Interviewer: How does a nanobody grip a surface where charged arginines sit beside greasy side chains and stretches of backbone? That is the problem posed by this site on ferrous iron transport protein A from Thiodictyon.

The target sequence is: MRVGERGRVQGFAEGGRAYRRKLLSMGLTPGVQFQVLRVAPLGDPVEVRVRGSNLSLRRDEAATLRVERLT

The starting nanobody is: QVQLQESGGGLVQAGGSLRLSCAAAGRTSSIDLMGWFRQAPGKEREFVGTMELSDDDTYYADSVKGRFIISRDNAKNTVYLQMNSLKPEDTAVYYCAALVLDRRLGSLLWYWGQGTQVTVSS

A model of the two together, with the target as the first chain:
């Protein structure tokens, strides 16, 4: 996804139990909307806005998310 | 396809207990994880807790840790949320959710029920 696009969390990649738990604890729960704020040149980190807060995701963490693009 | 149906919600006094149930139907063998989420009026849906179905390992949000317990029956098609020491701030619609393998996408996707209301009065 590109900077400024909004998405909704649909799920996770197979495996990665620890990543799933971390993402859930950060508020990236089913159906939550987020907006991409910044993507570093190599895709690491990716900064998103969720619930009025900014989260920074490592590439491996971001790659675990499965999302629906909203805009 | 997986269908989830919550039950057991209701009105309870602060300090009380309530047990929610979530029955799964459909392709239940593809479910990797089941869990509970909640949405209070005017707030975003919040993570409550999950159980990994392969080994029954559980993980809880800090706000409910020590008060809520996730369990399941031997058939592995029903997951429970035992809610103890309930507080008015636990008032919400509680949703059951399942993380289900979609082999076409090679991904685990969330499915969830329609919710059951829990109201905790002071």
């Amino acid at each position: 996804m590109r900077v400024g696009e909004r998405g909704r969390v649909q799920g996770f990649a197979e495996g990665g139990r620890a990543y799933r738990r971390k993402l859930l604890s950060m508020g990236l729960t089913p159906g939550v909307q987020f907006q991409v704020l910044r993507v570093a040149p190599l895709g690491d980190p990716v900064e998103v806005r969720v619930r009025g807060s900014n989260l920074s995701l490592r590439r491996d963490e971001a790659a675990t998310l499965r999302v629906e693009r909203l805009t | 396809q997986v269908q989830l149906q919550e039950s057991g919600g209701g009105l309870v006094q602060a300090g009380g207990s309530l047990r929610l149930s979530c029955a799964a139907a459909g392709r239940t063998s593809s479910i990797d994880l089941m869990g509970w989420f909640r949405q209070a009026p005017g707030k975003e849906r919040e993570f409550v807790g999950t159980m990994e179905l392969s080994d029954d390992d559980t993980y809880y949000a800090d706000s409910v840790k020590g008060r809520f317990i996730i369990s399941r029956d031997n058939a592995k098609n029903t997951v429970y949320l035992q809610m103890n020491s309930l507080k008015p701030e636990d008032t919400a619609v509680y949703y059951c959710a399942a993380l289900v393998l979609d082999r076409r996408l090679g991904s685990l996707l969330w499915y969830w029920g329609q919710g059951t209301q829990v109201t905790v009065s002071s």

Designer: The structures are predicted, and every effect on binding is a computed judgment of their interfaces rather than a measurement. Numbering runs sequentially along each chain, with no antibody scheme. Each mutant is compared with the parent, the best design so far.

Interviewer: What does Leu108Val do in the nanobody's CDR3 loop?

Designer: The starting design has no reliable pose, so Leu108 has no known partner. The mutant underperforms in silico. It also lacks a dependable pose, leaving no contacts to explain why.

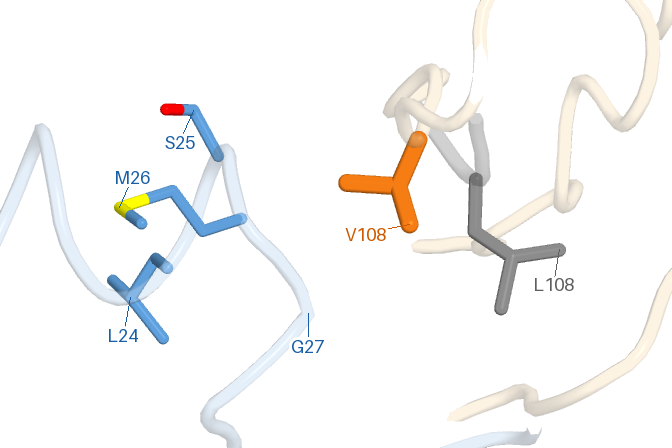
Leu108Val near target Leu24, Ser25, Met26 and Gly27, with the old binder overlaid on the new pose, the old side chain gray, the new one orange and target residues blue. These views use one predicted model apiece and draw its polar contacts as dashes; the text follows the consensus of the predictions, so the two can differ.

Interviewer: What about Tyr59Leu in CDR2 together with Gly106Arg in CDR3?

Designer: Neither old residue has contacts we can trust. The predicted effect is positive, and both edits enter the parent. A pose emerges with Leu59 against the target's helical Arg21, Leu24 and Ser25, and Arg106 hydrogen-bonded to target Glu14, backbone to backbone. This mutant alone cannot divide the credit.

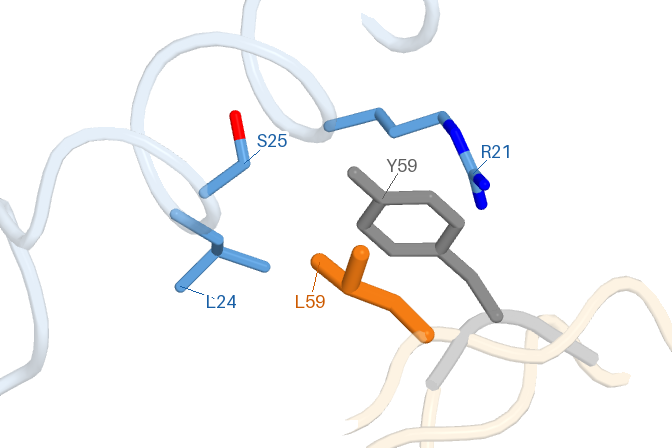
Tyr59Leu with target Arg21, Leu24 and Ser25.

Interviewer: And Leu108Val on this parent?

Designer: Leu108 now shares a backbone hydrogen bond with target Phe12. The edit is predicted to be harmless, but is not kept. Valine retains the bond and rests against Phe12, while binder Trp110 reaches target Leu24, all without a net gain.

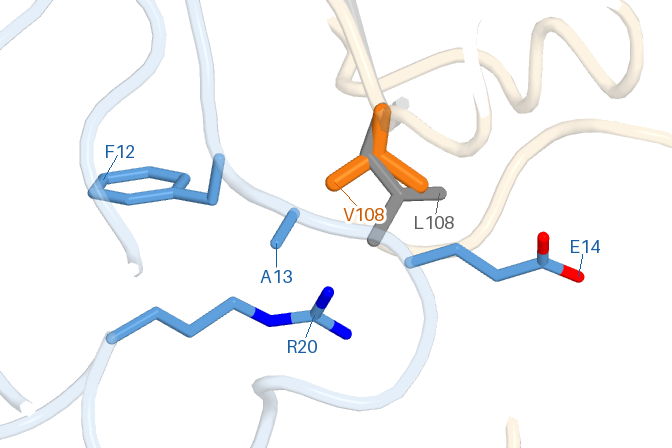
Leu108Val with target Phe12, Ala13, Glu14 and Arg20.

Interviewer: What happens with Asp32Glu in CDR1?

Designer: Asp32 forms a salt bridge with target Arg20. The mutant outperforms in silico and becomes the parent. Glutamate makes the same bridge, so its extra methylene may simply allow a more comfortable geometry.

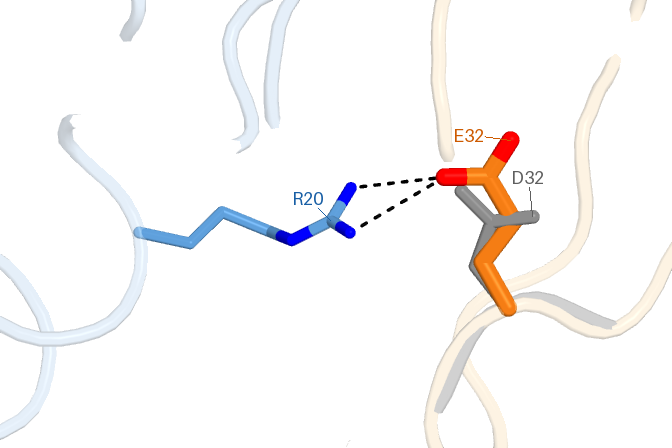
Asp32Glu with target Arg20.

Interviewer: How does Trp110Gln in CDR3 fare?

Designer: Trp110 lies against target Phe12 and Pro30. The predicted effect is neutral, and the parent stays. Glutamine hydrogen-bonds to the target's Val9 backbone and contacts Gln10 and Pro30. Binder Asp57 replaces Glu52 in pairing with target Arg17, and binder Leu108 meets target Arg20. The ring seems dispensable.

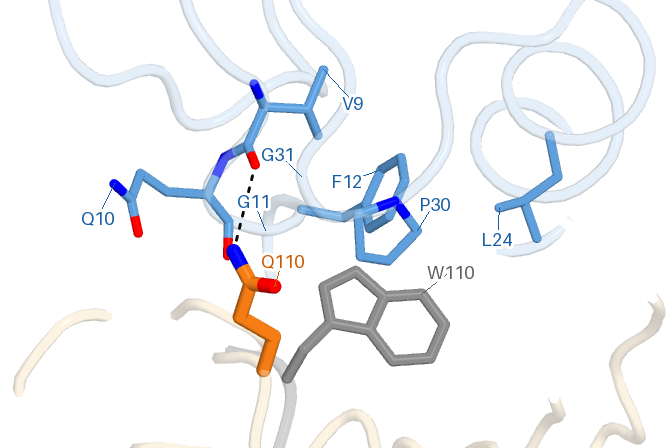
Trp110Gln with target Val9, Gln10, Phe12 and Pro30.

Interviewer: What if Leu108Glu introduces a charge?

Designer: Leu108 has its backbone bond to target Phe12. The edit is predicted to be harmful and is dropped. Glutamate keeps that bond and pairs with target Arg20, which binder Glu32 releases. Even with a new backbone hydrogen bond between binder Arg106 and target Arg66, a charge seems ill suited here.

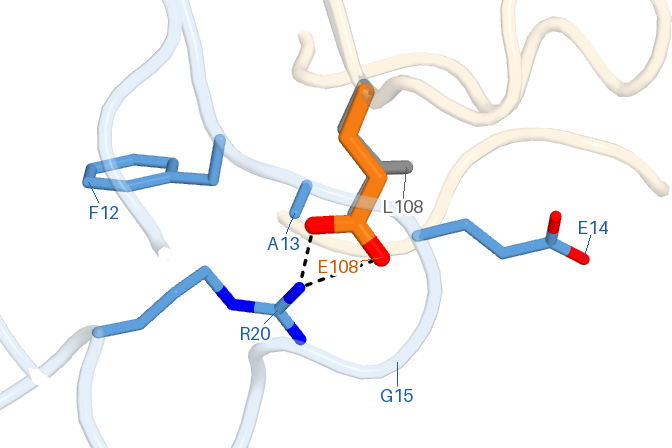
Leu108Glu with target Phe12, Glu14 and Arg20.

Interviewer: And Thr50Ser in CDR2?

Designer: Thr50 only grazes target Leu24. The mutant performs like the parent in silico and is set aside. Serine's contact is equally faint, so the missing methyl probably contributes little.

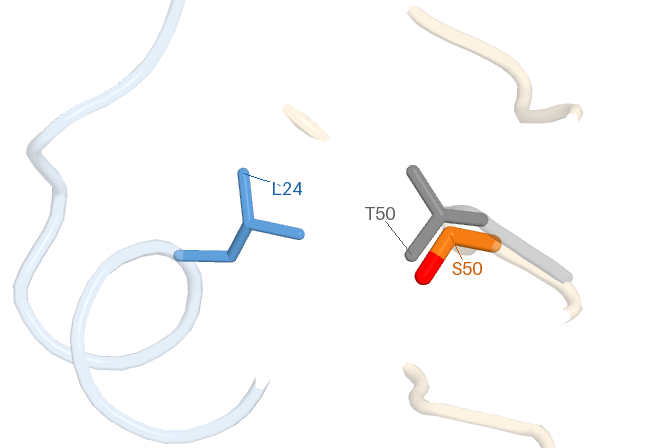
Thr50Ser with target Leu24.

Interviewer: What does Trp110Ser do?

Designer: Tryptophan still covers target Phe12 and Pro30. This edit is predicted to be helpful and is carried forward. Serine stays against Pro30 and hydrogen-bonds to the target's Gln10 backbone through both its own backbone and its hydroxyl. Binder Asp57 pairs with target Arg17, and binder Leu108 leans on target Arg20, although Glu32 loses its bridge there. A small side chain plausibly lets the backbones draw together.

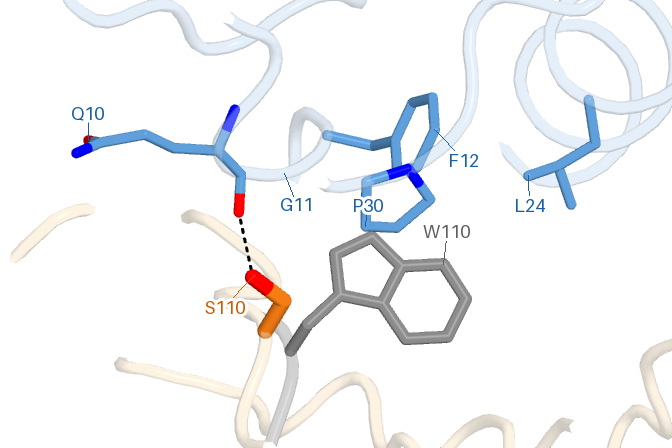
Trp110Ser with target Gln10, Gly11, Phe12 and Pro30.

Interviewer: How about Leu108Met?

Designer: Leu108 bonds to the target's Phe12 backbone and leans on Arg20. The predicted effect is negative, so leucine stays. Methionine has the same contacts, which leaves the loss unexplained, though its flexibility could carry a cost.

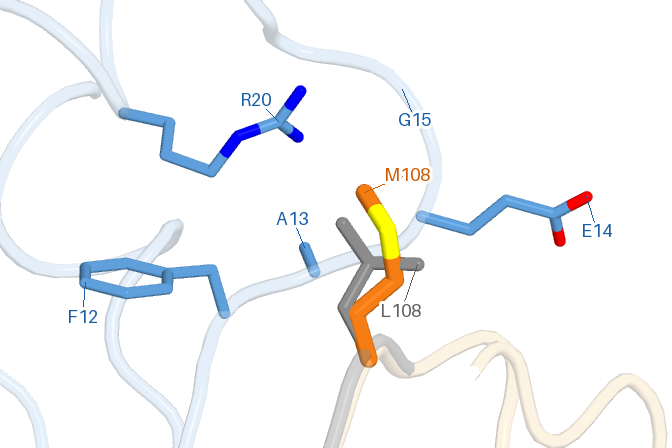
Leu108Met with target Phe12, Glu14 and Arg20.

Interviewer: And Leu108Asp?

Designer: From those same leucine contacts, the mutant underperforms by a wide margin in silico and is discarded. Yet the backbone bond survives, and both Asp108 and binder Glu32 form salt bridges with target Arg20. Stripping water from a carboxylate near the target's Phe12 may cost more than the bridges repay.

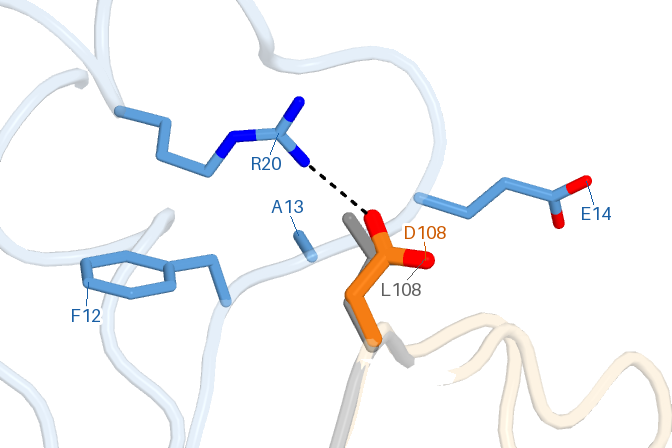
Leu108Asp with target Phe12, Glu14 and Arg20.

Interviewer: What does Leu108Val do with Glu32 and Ser110 in place?

Designer: Leucine again starts out touching target Phe12 and Arg20. Here the predicted effect is positive, and valine joins the parent. It keeps the backbone bond and nestles against Phe12, while binder Glu32 regains Arg20. Valine is compact and favors extended backbone, which may suit this pairing, but its earlier showings suggest that the benefit depends on the surrounding residues.

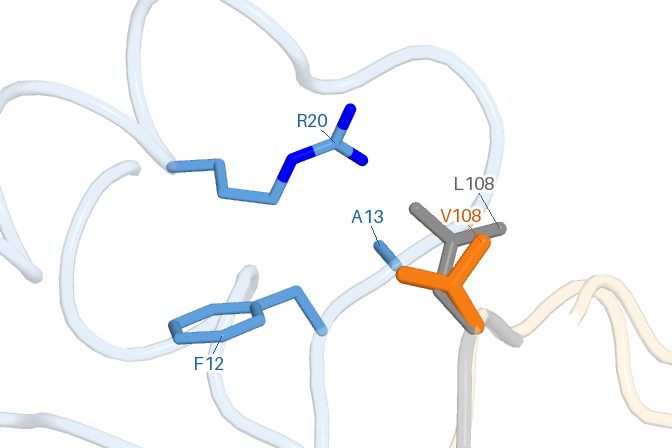
Leu108Val with target Phe12, Ala13 and Arg20.

Interviewer: What about Arg103Thr in CDR3?

Designer: Arg103 makes a salt bridge with target Glu14. The edit is predicted to be harmless, though it is not adopted. Threonine scarcely reaches Glu14, suggesting that the bridge is worth little, perhaps because water competes for it.

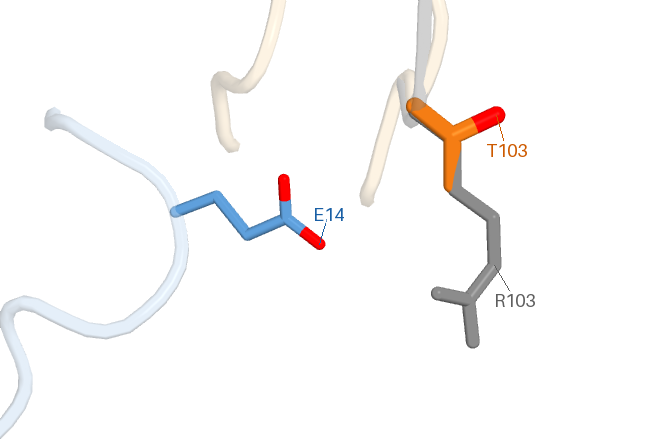
Arg103Thr with target Glu14.

Interviewer: Suppose Thr58Ser and Leu59Arg come together in CDR2.

Designer: Thr58 has a backbone hydrogen bond with target Arg21, and Leu59 sits on target Leu24 and Ser25. The predicted effect is strongly negative, and neither edit is kept. The pose becomes unreliable. Positive charge beside an arginine-rich helix is a plausible cause, but the two edits are not separated.

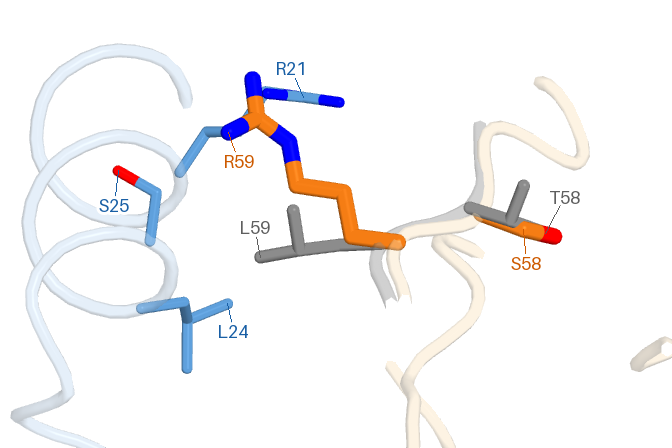
Thr58Ser and Leu59Arg overlaid on the earlier pose, with target Arg21, Leu24 and Ser25.

Interviewer: How does Val108Tyr fare?

Designer: Val108 contacts target Phe12 through both backbone and side chain. The edit is predicted to be very harmful, so valine remains. Tyrosine retains the backbone bond but lies against target Glu14, which loses its bridge to binder Arg103. Since Arg103Thr gives up that bridge harmlessly, excess bulk and lost Phe12 packing are likelier causes.

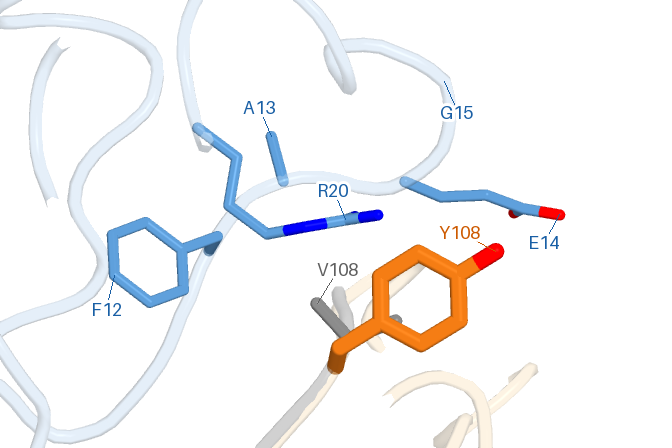
Val108Tyr with target Phe12, Glu14 and Arg20.

Interviewer: And Thr58Glu?

Designer: Thr58 has that backbone bond with target Arg21. The predicted effect is negligible, and the parent is unchanged. Glutamate only brushes Arg21 and forms no salt bridge, so this position appears tolerant.

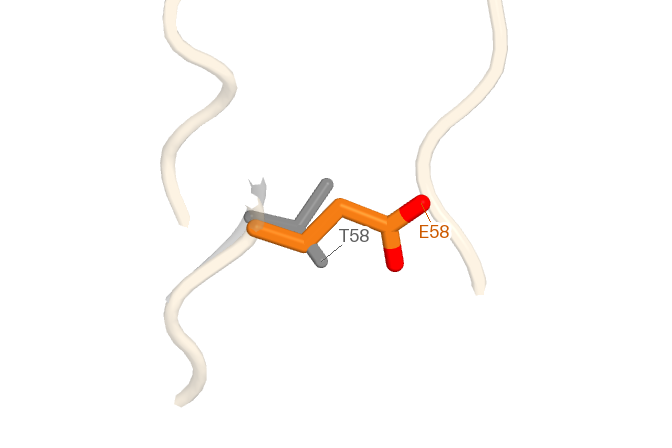
Thr58Glu, with no target residue close enough to be drawn.

Interviewer: What does Leu59Phe do?

Designer: Leu59 rests on target Leu24 and Ser25. The mutant underperforms severely in silico and is dropped. Phenylalanine contacts target Arg21 instead. The binder's framework Phe37 and Phe47 move onto target Leu24, with Phe47 leaving Thr29, while binder Glu32 and Glu44 lose their bridges to target Arg20 and Arg51, the latter reduced to packing. The ring seems too large for leucine's niche, shifting the whole interface.

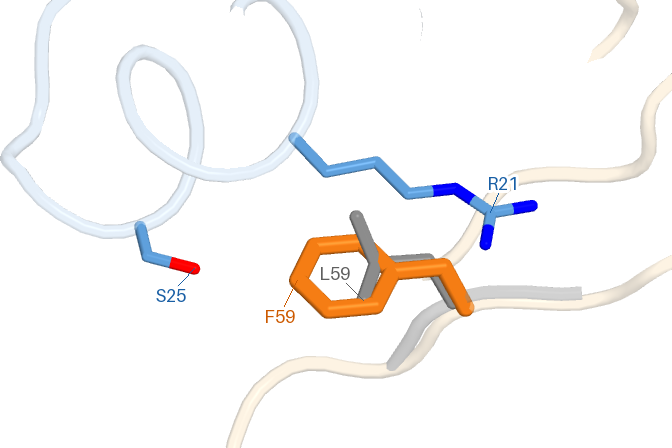
Leu59Phe with target Arg21 and Ser25, the old binder overlaid on the new pose.

Interviewer: What about Arg106Gly?

Designer: Arg106 pairs its backbone with that of target Glu14. The predicted effect is negative, so arginine stays. Glycine makes the same bond, so the contacts offer no explanation, but it may leave the loop too loose. At least in this parent, the arginine contributes in its own right.

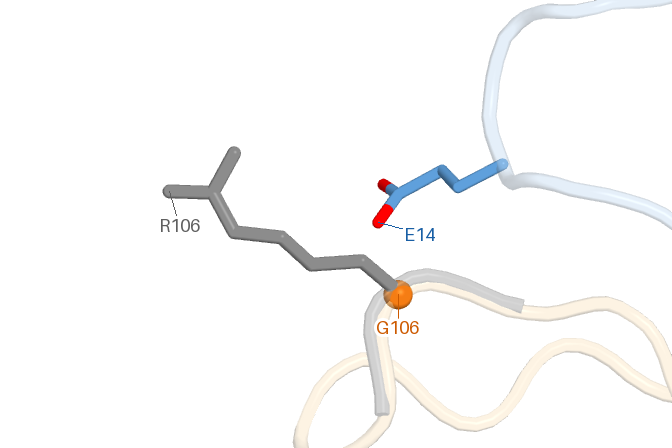
Arg106Gly with target Glu14.

Interviewer: Which design comes out best overall?

Designer: The one carrying Asp32Glu, Tyr59Leu, Gly106Arg, Leu108Val and Trp110Ser. It far outperforms the start in silico and has a confidently predicted interface.

Its sequence is: QVQLQESGGGLVQAGGSLRLSCAAAGRTSSIELMGWFRQAPGKEREFVGTMELSDDDTLYADSVKGRFIISRDNAKNTVYLQMNSLKPEDTAVYYCAALVLDRRLRSVLSYWGQGTQVTVSS

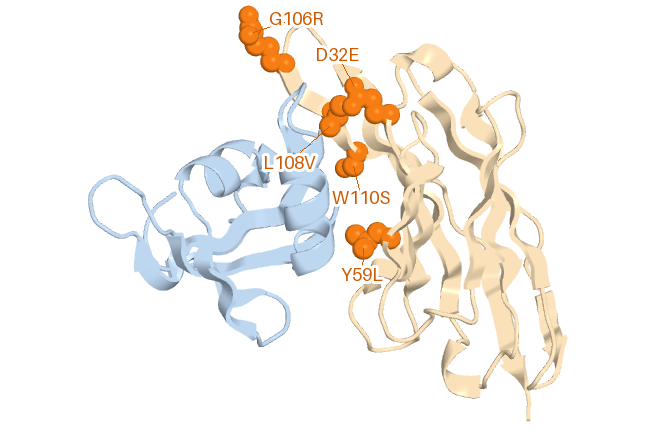
The final complex, with the target pale blue, the binder pale orange and side chains that differ from the start as orange spheres.

Interviewer: So what does this target want from a binder?

Designer: The predictions favor a CDR3 that pairs backbones with the target: Arg106 with target Glu14, Val108 with Phe12, and Ser110 with Gln10. They prefer arginine to glycine at binder position 106, a compact, branched, nonpolar side chain at 108, and a small hydroxyl-bearing one at 110. On the target's helix, they favor binder Leu59 against Leu24 and Ser25, and Glu32 reaching Arg20.

Other modelled contacts are not probed by edits. Binder Glu52, Asp55 and Asp57 gather around the helix's arginines, framework Glu44 pairs with target Arg51, and framework Phe37, Phe47 and Trp112 cover the target's Thr29 and Pro30.

Binder positions 50, 58 and 103 look tolerant. The predictions argue against phenylalanine and possibly arginine at 59, and against acids, methionine or tyrosine at 108, even when the edit brings a new salt bridge.